The target was a VOC domain-containing protein, or possibly one domain of it: MDVEFQPGRNIAMKIPPHEHQNTVRFYRDVLRFTEMPATGGDDTPRFEFGDKVLWLDKVPGLSQAEIWLEVITNDIGEAAEYLKEQDCHRRDEIEPLPEGLKAFWISSPSNIIHLVASSDDT

The starting design was a 65-residue minibinder: SLAIYNRLINSKDLAEVRAEAKKPGNKEEFREFLVKLLEDLKDEKDVFFKIKKARYKTVLRAVEN

Here is the predicted structure of the unmutated complex.
């Protein structure tokens, strides 16, 4: 069985509310990265970041910013089994996922949160 | 106010969400804010938007109950 992984397009920076405005100004005004248009009423700032999208999420209750990454796999069930065999830690408690979405959360060995998602849902 | 609702839709503290919804005049305003937000996102297929929609639905349920 040939489970495969590749980088997803999304990077989420989880940012404490008191740092969020300054962080947005940093990417928008200091670095002058290309900002993507807002999507309806969701005003989360998003920036082009090479071939990726950088999301600047304001998250109440955080004391320090975090980076959450995305990994895409061709087979979500086999990916879950393979990563379990590699002693990778599931982190599904970190953010509820919709029922039916073929995805799950993990921690890397350095404790960085990654979404593992099926290419079928991208 | 809309600023408070924007903060609360990203909160994991549903007790705070419920308390805000119970303030006089807020429940229907907060509910309508969430319904419009979800309608604006109804066709978004990006997995990060799917996750956000699920959280907003959870907040909406807390506002309604």
């Amino acid at each position: 069985m040939d489970v495969e992984f590749q980088p997803g397009r999304n990077i989420a920076m989880k940012i404490p509310p008191h740092e969020h405005q300054n962080t947005v100004r940093f990417y928008r005004d200091v670095l002058r990265f290309t900002e993507m248009p807002a999507t309806g009423g969701d005003d989360t700032p998003r920036f082009e970041f090479g071939d990726k999208v950088l999301w600047l999420d304001k998250v109440p209750g955080l004391s320090q910013a975090e980076i959450w990454l995305e990994v895409i796999t061709n087979d979500i069930g086999e990916a879950a089994e393979y990563l379990k065999e590699q002693d990778c830690h599931r982190r599904d408690e970190i953010e509820p996922l919709p029922e039916g979405l073929k995805a799950f959360w993990i921690s890397s060995p350095s404790n960085i949160i990654h979404l593992v998602a099926s290419s079928d849902d991208t | 106010s809309l600023a408070i609702y924007n903060r609360l839709i990203n909160s994991k503290d549903l007790a705070e969400v419920r308390a805000e919804a119970k303030k006089p005049g807020n429940k229907e305003e907060f509910r309508e804010f969430l319904v419009k937000l979800l309608e604006d996102l109804k066709d978004e297929k990006d997995v990060f938007f799917k996750i956000k929609k699920a959280r907003y639905k959870t907040v909406l349920r807390a506002v309604e109950n």

The site combined strand residues of the target, notably N10, A12, R46, W55, D57, W105 and L115, with loops spanning T39 to T44 and E95 to L101. The binder's fourth helix lay against the strands, presenting V47, F48, F49, I51 and K52, while its third helix met the T39 loop. All structures and binding outcomes here were computed, and none was measured. Each variant was built on the baseline, the best design up to that point, and compared with it.

As a variant of the starting design, K52T was predicted to be a weaker binder. The binder's K52 had packed against target T44 and W55, hydrogen-bonded to T44 and formed a salt bridge with D57. The variant could not be placed reliably on the target. Threonine is short and uncharged, and probably could supply neither the reach nor the ion pairing of lysine.

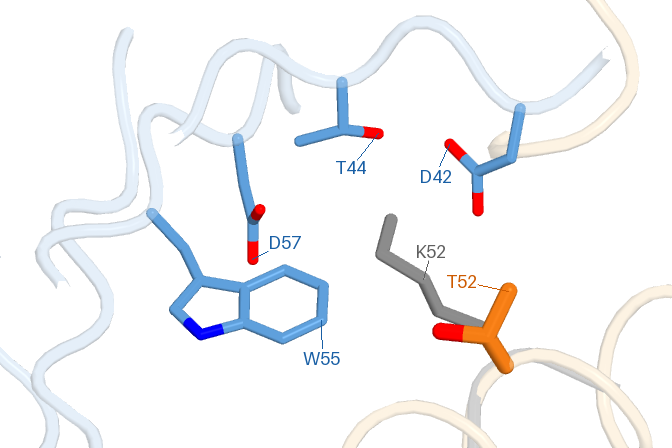
K52T beside target D42, T44, W55 and D57, with the old side chain in gray, the new one in orange and target residues in blue. Dashes in these pictures mark polar contacts in a single prediction; the text follows the consensus of the predictions, so the two can differ.

N6Y, N10W and D40S, applied together, yielded a looser binder in the model. The binder's N6 and N10 had only grazed the target, whereas its D40 had rested on target G40 and hydrogen-bonded to the backbone of G41. No dependable pose emerged, so the cost of two bulky rings at the rim could not be separated from that of removing the aspartate.

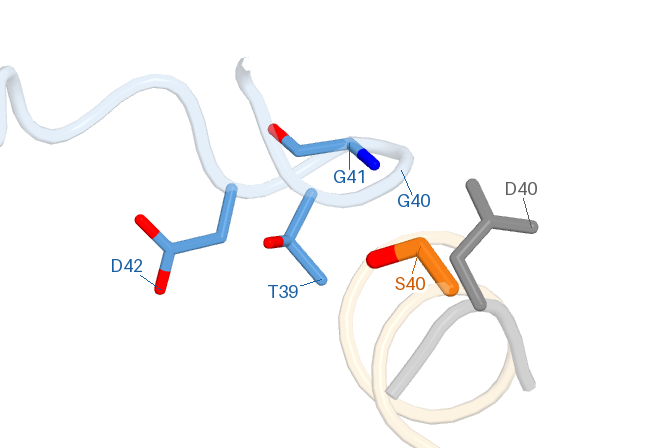
D40S beside target T39, G40, G41 and D42.

With L37H, F49Y and I51H, predicted binding dropped sharply. The binder's L37 had lain on target G41 and D42, its F49 on T39, D42, R46 and W55, and its I51 among E95, L97, W105 and L115. Each mutation put polar atoms into a packed position, where shedding water is costly without a hydrogen-bond partner. That was a plausible cause, although the complex was too uncertain to show it.

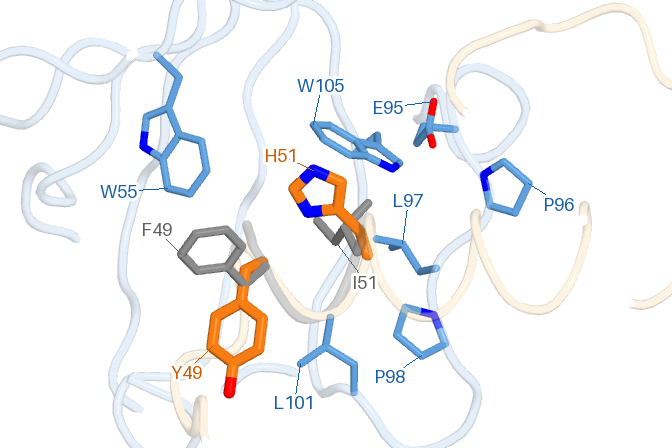
I51H and F49Y, laid onto the earlier design's pose, with target W55, E95, P96, L97, P98, L101 and W105.

The variant carrying K52E, A54S and R55K was modelled as a far weaker binder, with no trustworthy pose. K52E placed a negative charge where the lysine had paired with target D57, inviting repulsion. The other mutations altered the residues that had met target P98 and formed a salt bridge with E95, and they may have shared in the loss.

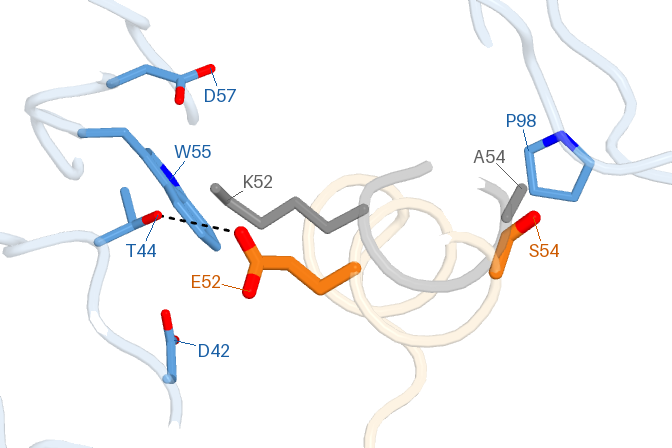
K52E and A54S with target D42, T44, W55, D57 and P98.

F49Q, K52A and A54V yielded a much looser predicted complex, again of uncertain geometry. Two of the side chains that had covered target W55 were replaced at once, an aromatic ring by a polar amide and a long cation by a methyl group. Losing this cover probably hurt, while the effect of valine near target P98 remained unknown.

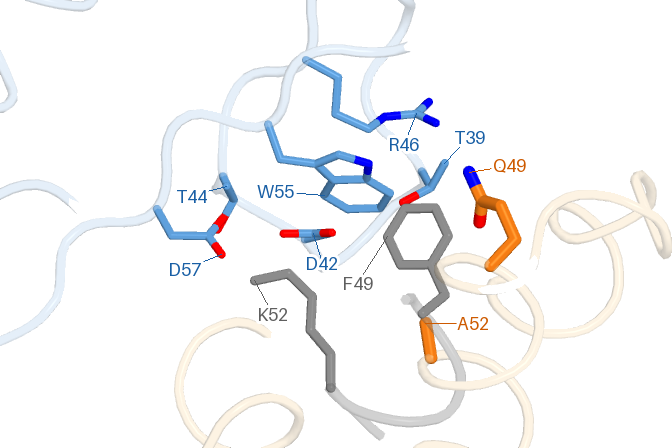
F49Q and K52A with target T39, D42, T44, R46, W55 and D57.

With S11T, L41I and D46E, computed binding held steady. The binder's T11 brushed target P60 as the serine had, I41 loosened the contact with T39 and D42, and E46 lost the aspartate's hydrogen bond to target N10. Elsewhere, the binder's F48 left target L115, and its own N10 gained a hydrogen bond to the backbone of target K58. These changes were either minor or offsetting, and the starting design remained the baseline.

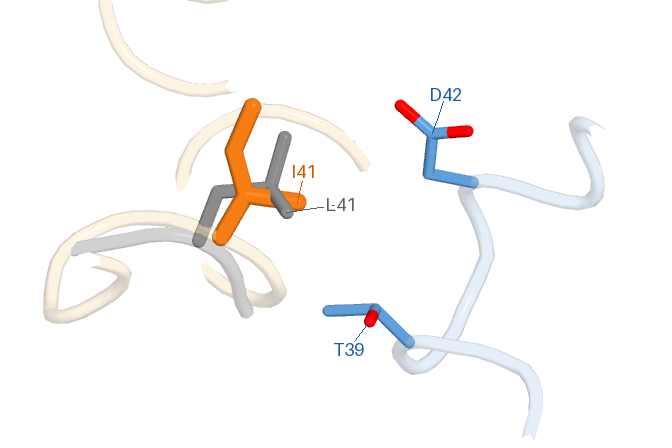
L41I beside target T39 and D42.

As a variant of that baseline, F48N was predicted to be a stronger binder. The phenylalanine had packed against target N10, A12, W55 and L115, and the asparagine kept only N10 and W55. The binder's N10 gained a hydrogen bond to the backbone of target K58, but that bond had also appeared in the preceding variant without net benefit. The contacts therefore did not readily explain the gain. F48N was carried forward.

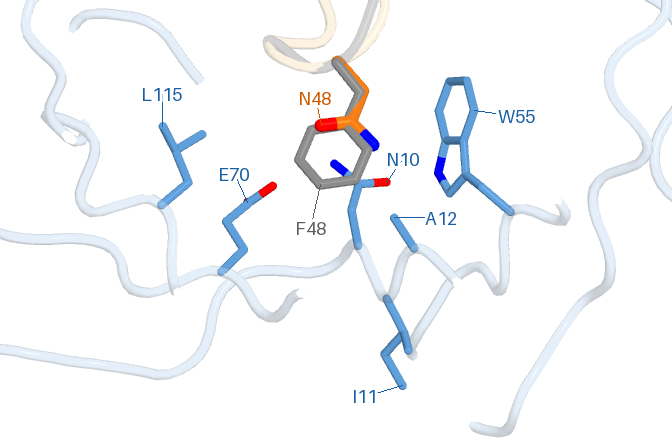
F48N among target N10, I11, A12, W55, E70 and L115.

R7F, applied to this new baseline, yielded a looser binder by prediction. The arginine had just reached target P60, and the phenylalanine found no consistent partner. The binder's N10 settled against P60, but hydrogen bonds from its N10 and K12 to the backbones of target K58 and I94 disappeared, as did the packing of N48 on target N10. In this setting the ring seemed to disturb other contacts without adding its own.

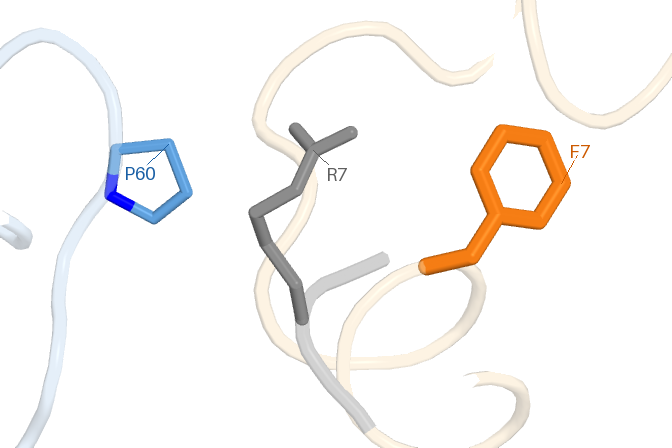
R7F near target P60.

With K12R, F49L and K50R, binding fell in the model. The binder's R12 traded a hydrogen bond to the backbone of target I94 for packing on W68 and I94. Its L49 touched target T39, D42 and W55 but no longer R46, and R50 formed a new salt bridge with D121. The third helix also lost several contacts with the target's T39 loop. The added ion pair and some new packing evidently did not compensate.

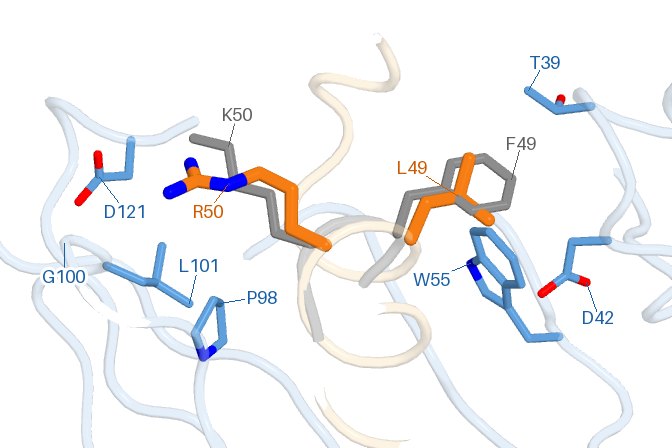
F49L and K50R with target T39, D42, W55, P98, G100, L101 and D121.

The D40E variant was a weaker binder as computed. The longer side chain hydrogen-bonded to the backbone of target G40 instead of G41, and the binder shifted. Its L37 and L41 gained contact with target G40, and I51 with P98, but the hydrogen bonds to the backbones of K58 and I94 were lost. A single extra methylene apparently changed how the whole binder sat.

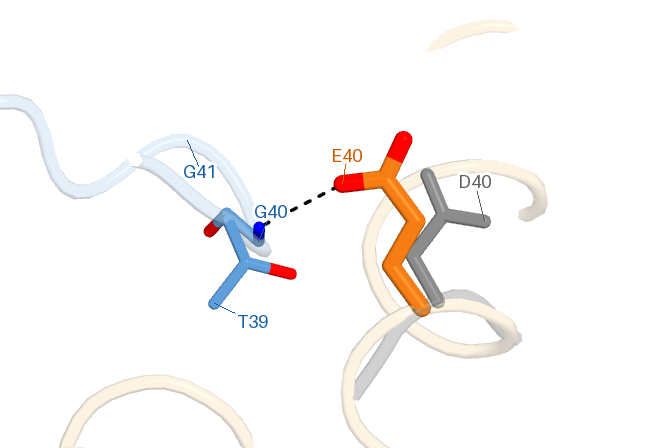
D40E with target T39, G40 and G41, the old binder laid onto the new pose.

R55Y yielded a looser predicted binder. The arginine had formed a salt bridge with target E95, whereas the neutral tyrosine made no lasting contact. The binder's K12 took over the pairing with E95 and gave up its hydrogen bond to target I94, amid other exchanges around the rim. The result suggested that a cation at position 55 served the acidic E95 better than an aromatic ring did.

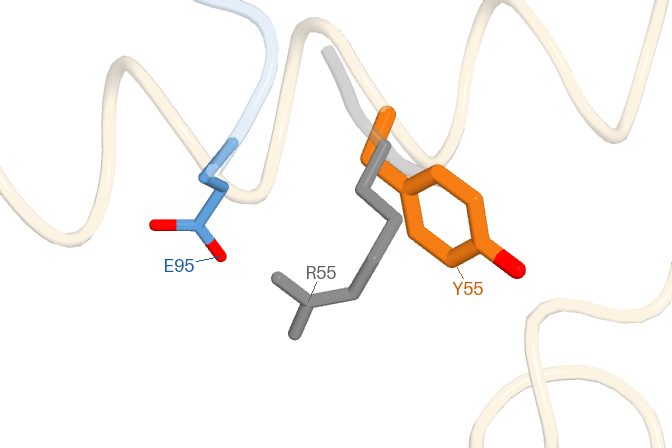
R55Y near target E95.

With N6D, N48Q and F49L, modelled binding dropped steeply, and the binder could not be positioned with confidence. N6D brought a negative charge near target D43, N48Q lengthened the amide lying on target N10 and W55, and F49L removed the neighbouring ring. Leucine at 49 had now appeared in two weaker variants, though never alone.

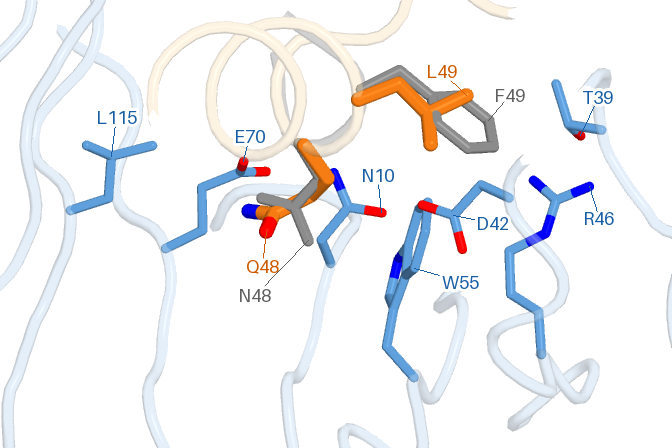
F49L and N48Q with target N10, T39, D42, R46, W55, E70 and L115.

As a variant of the baseline, D46W was predicted to be a far weaker binder and gave no reliable pose. The aspartate, in the loop before the fourth helix, had hydrogen-bonded to target N10. Since the earlier glutamate variant had lost that bond without an overall penalty, the bulk of the indole was the likelier problem.

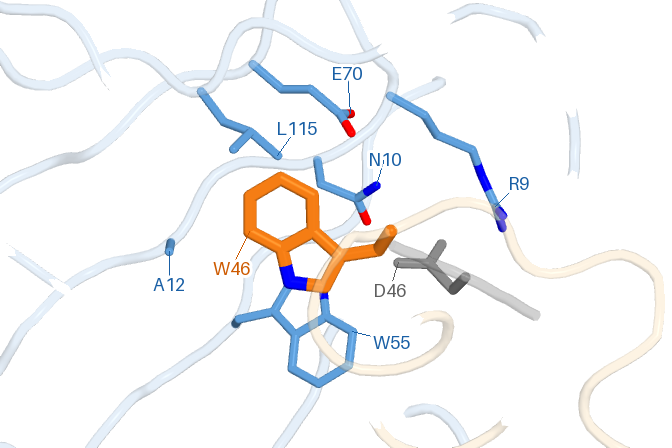
D46W with target R9, N10, A12, W55, E70 and L115.

F49S yielded a much looser binder in the calculation, also without a credible pose. The phenylalanine had packed against target T39, R46 and W55, and a small hydroxyl-bearing side chain could hardly fill that space. This single mutation isolated the importance of position 49, most likely as a broad nonpolar contact.

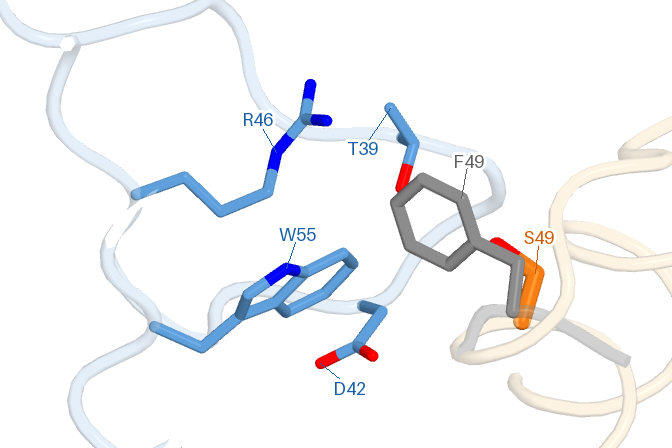
F49S with target T39, D42, R46 and W55.

With N6Q, D46N and A54F, predicted binding rose. The binder's Q6 reached the backbone of target G41 with a hydrogen bond, and N46 kept the bond to target N10 while also packing on W55. F54 spread across target P96, L97 and P98, where alanine had met only P98; proline rings offer good surfaces for aromatic packing. The binder's N10 also came to rest on target P60. No mutation could be credited alone, and all three joined F48N in the baseline.

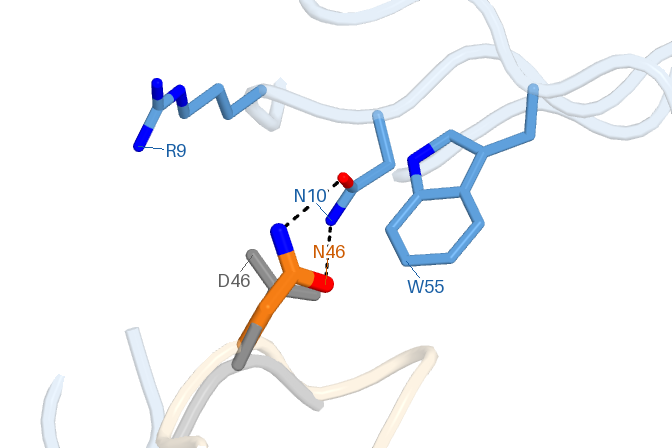
D46N beside target R9, N10 and W55.

The variant with R7K, S11N and F49Y was computed to be a far weaker binder, and its placement was uncertain. The binder's R7 and S11 had made little or no contact, whereas F49 had lain against target T39, D42, R46 and W55. Suspicion thus fell on the tyrosine hydroxyl, present in an earlier large loss as well, although it was never tested by itself.

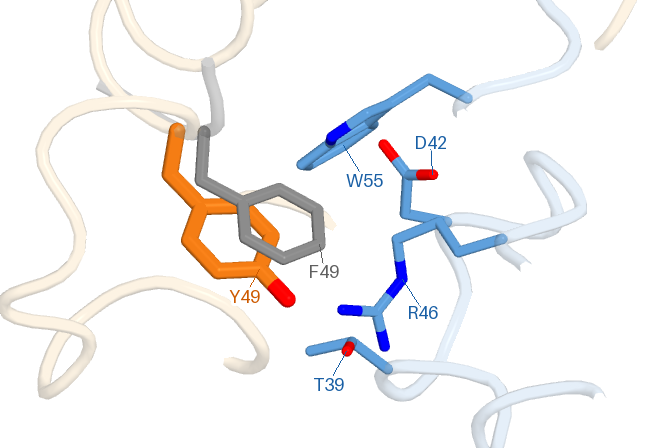
F49Y, laid onto the earlier design's pose, with target T39, D42, R46 and W55.

R7F, K12M and N48F, applied together, yielded a tighter binder according to the model. The binder's F7 now packed on target P60, as did S11. M12 gave up the lysine's polar bonds to target I94 and E95 and lay against P96, while the restored F48 regained A12 and L115. Binder K52 lost its salt bridge with target D57, and F49 its contact with D42. R7F alone had been unfavorable, and removing F48 had once helped, so these positions probably depended on their surroundings, or K12M outweighed them. All three mutations were carried forward.

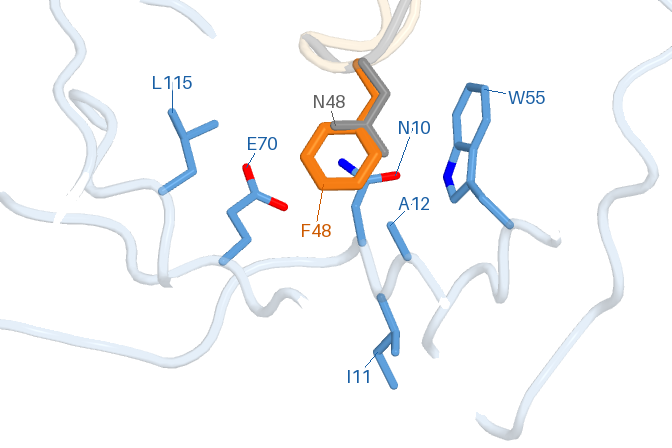
N48F among target N10, I11, A12, W55, E70 and L115.

With N10E, L37Q and F48Y, modelled binding dropped. Each new side chain kept its predecessor's partners: E10 lay on target P60, Q37 on G41, and Y48 on N10, A12, W55 and L115. The binder's D40 lost its hydrogen bond to the backbone of target G41, though packing on that loop increased. The contacts explained little, but greater polarity at packed positions may have carried a desolvation cost.

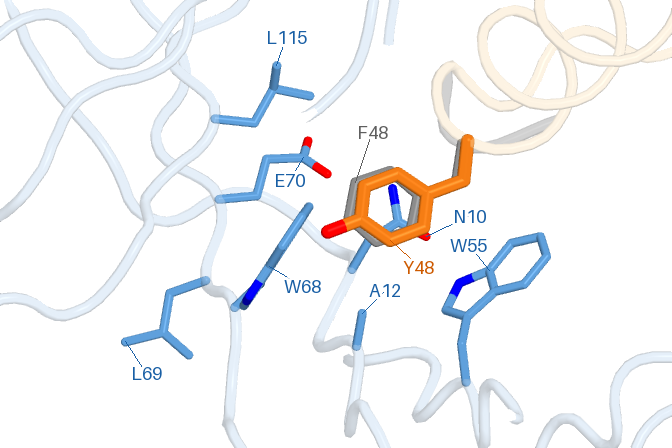
F48Y with target N10, A12, W55, W68, L69, E70 and L115.

The best design overall carried N6Q, R7F, K12M, D46N and A54F, with position 48 back at its original phenylalanine. It had a confidently modelled interface and was predicted to bind far better than the starting design: SLAIYQFLINSMDLAEVRAEAKKPGNKEEFREFLVKLLEDLKDEKNVFFKIKKFRYKTVLRAVEN

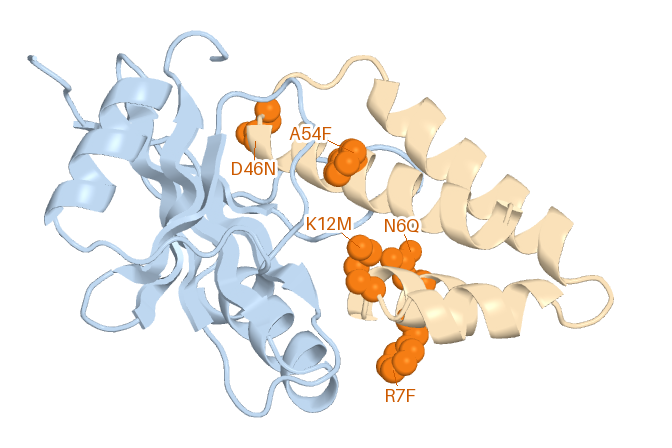
The final complex, with the target in pale blue, the binder in pale orange and the side chains that differ from the start as orange spheres.

The predictions for this target favored a largely nonpolar fourth helix flanked by well-placed polar groups. Binder F49 lay against target T39, R46 and W55, and every variant that replaced it fared worse. V47 and I51 covered the patch formed by target L101, W105 and L115. Position 48 accepted phenylalanine or asparagine, depending on context. Long cations were preferred at 52 and 55, with K52 finally pairing with target D42 and hydrogen-bonding to T44, and R55 pairing with E95. Aspartate suited position 40, beside the target's glycine backbone, and a compact polar residue suited position 46, beside target N10.

At the rim, the favored combinations placed F7, M12 and F54 against the target's prolines P60, P96 and P98, although their individual benefits were not established. The predictions argued against shrinking F49, removing the positive charge at 52 or 55, lengthening D40 and putting a bulky ring at 46. Less conclusively, they also disfavored adding polar atoms to the packed side chains at 37, 49 and 51.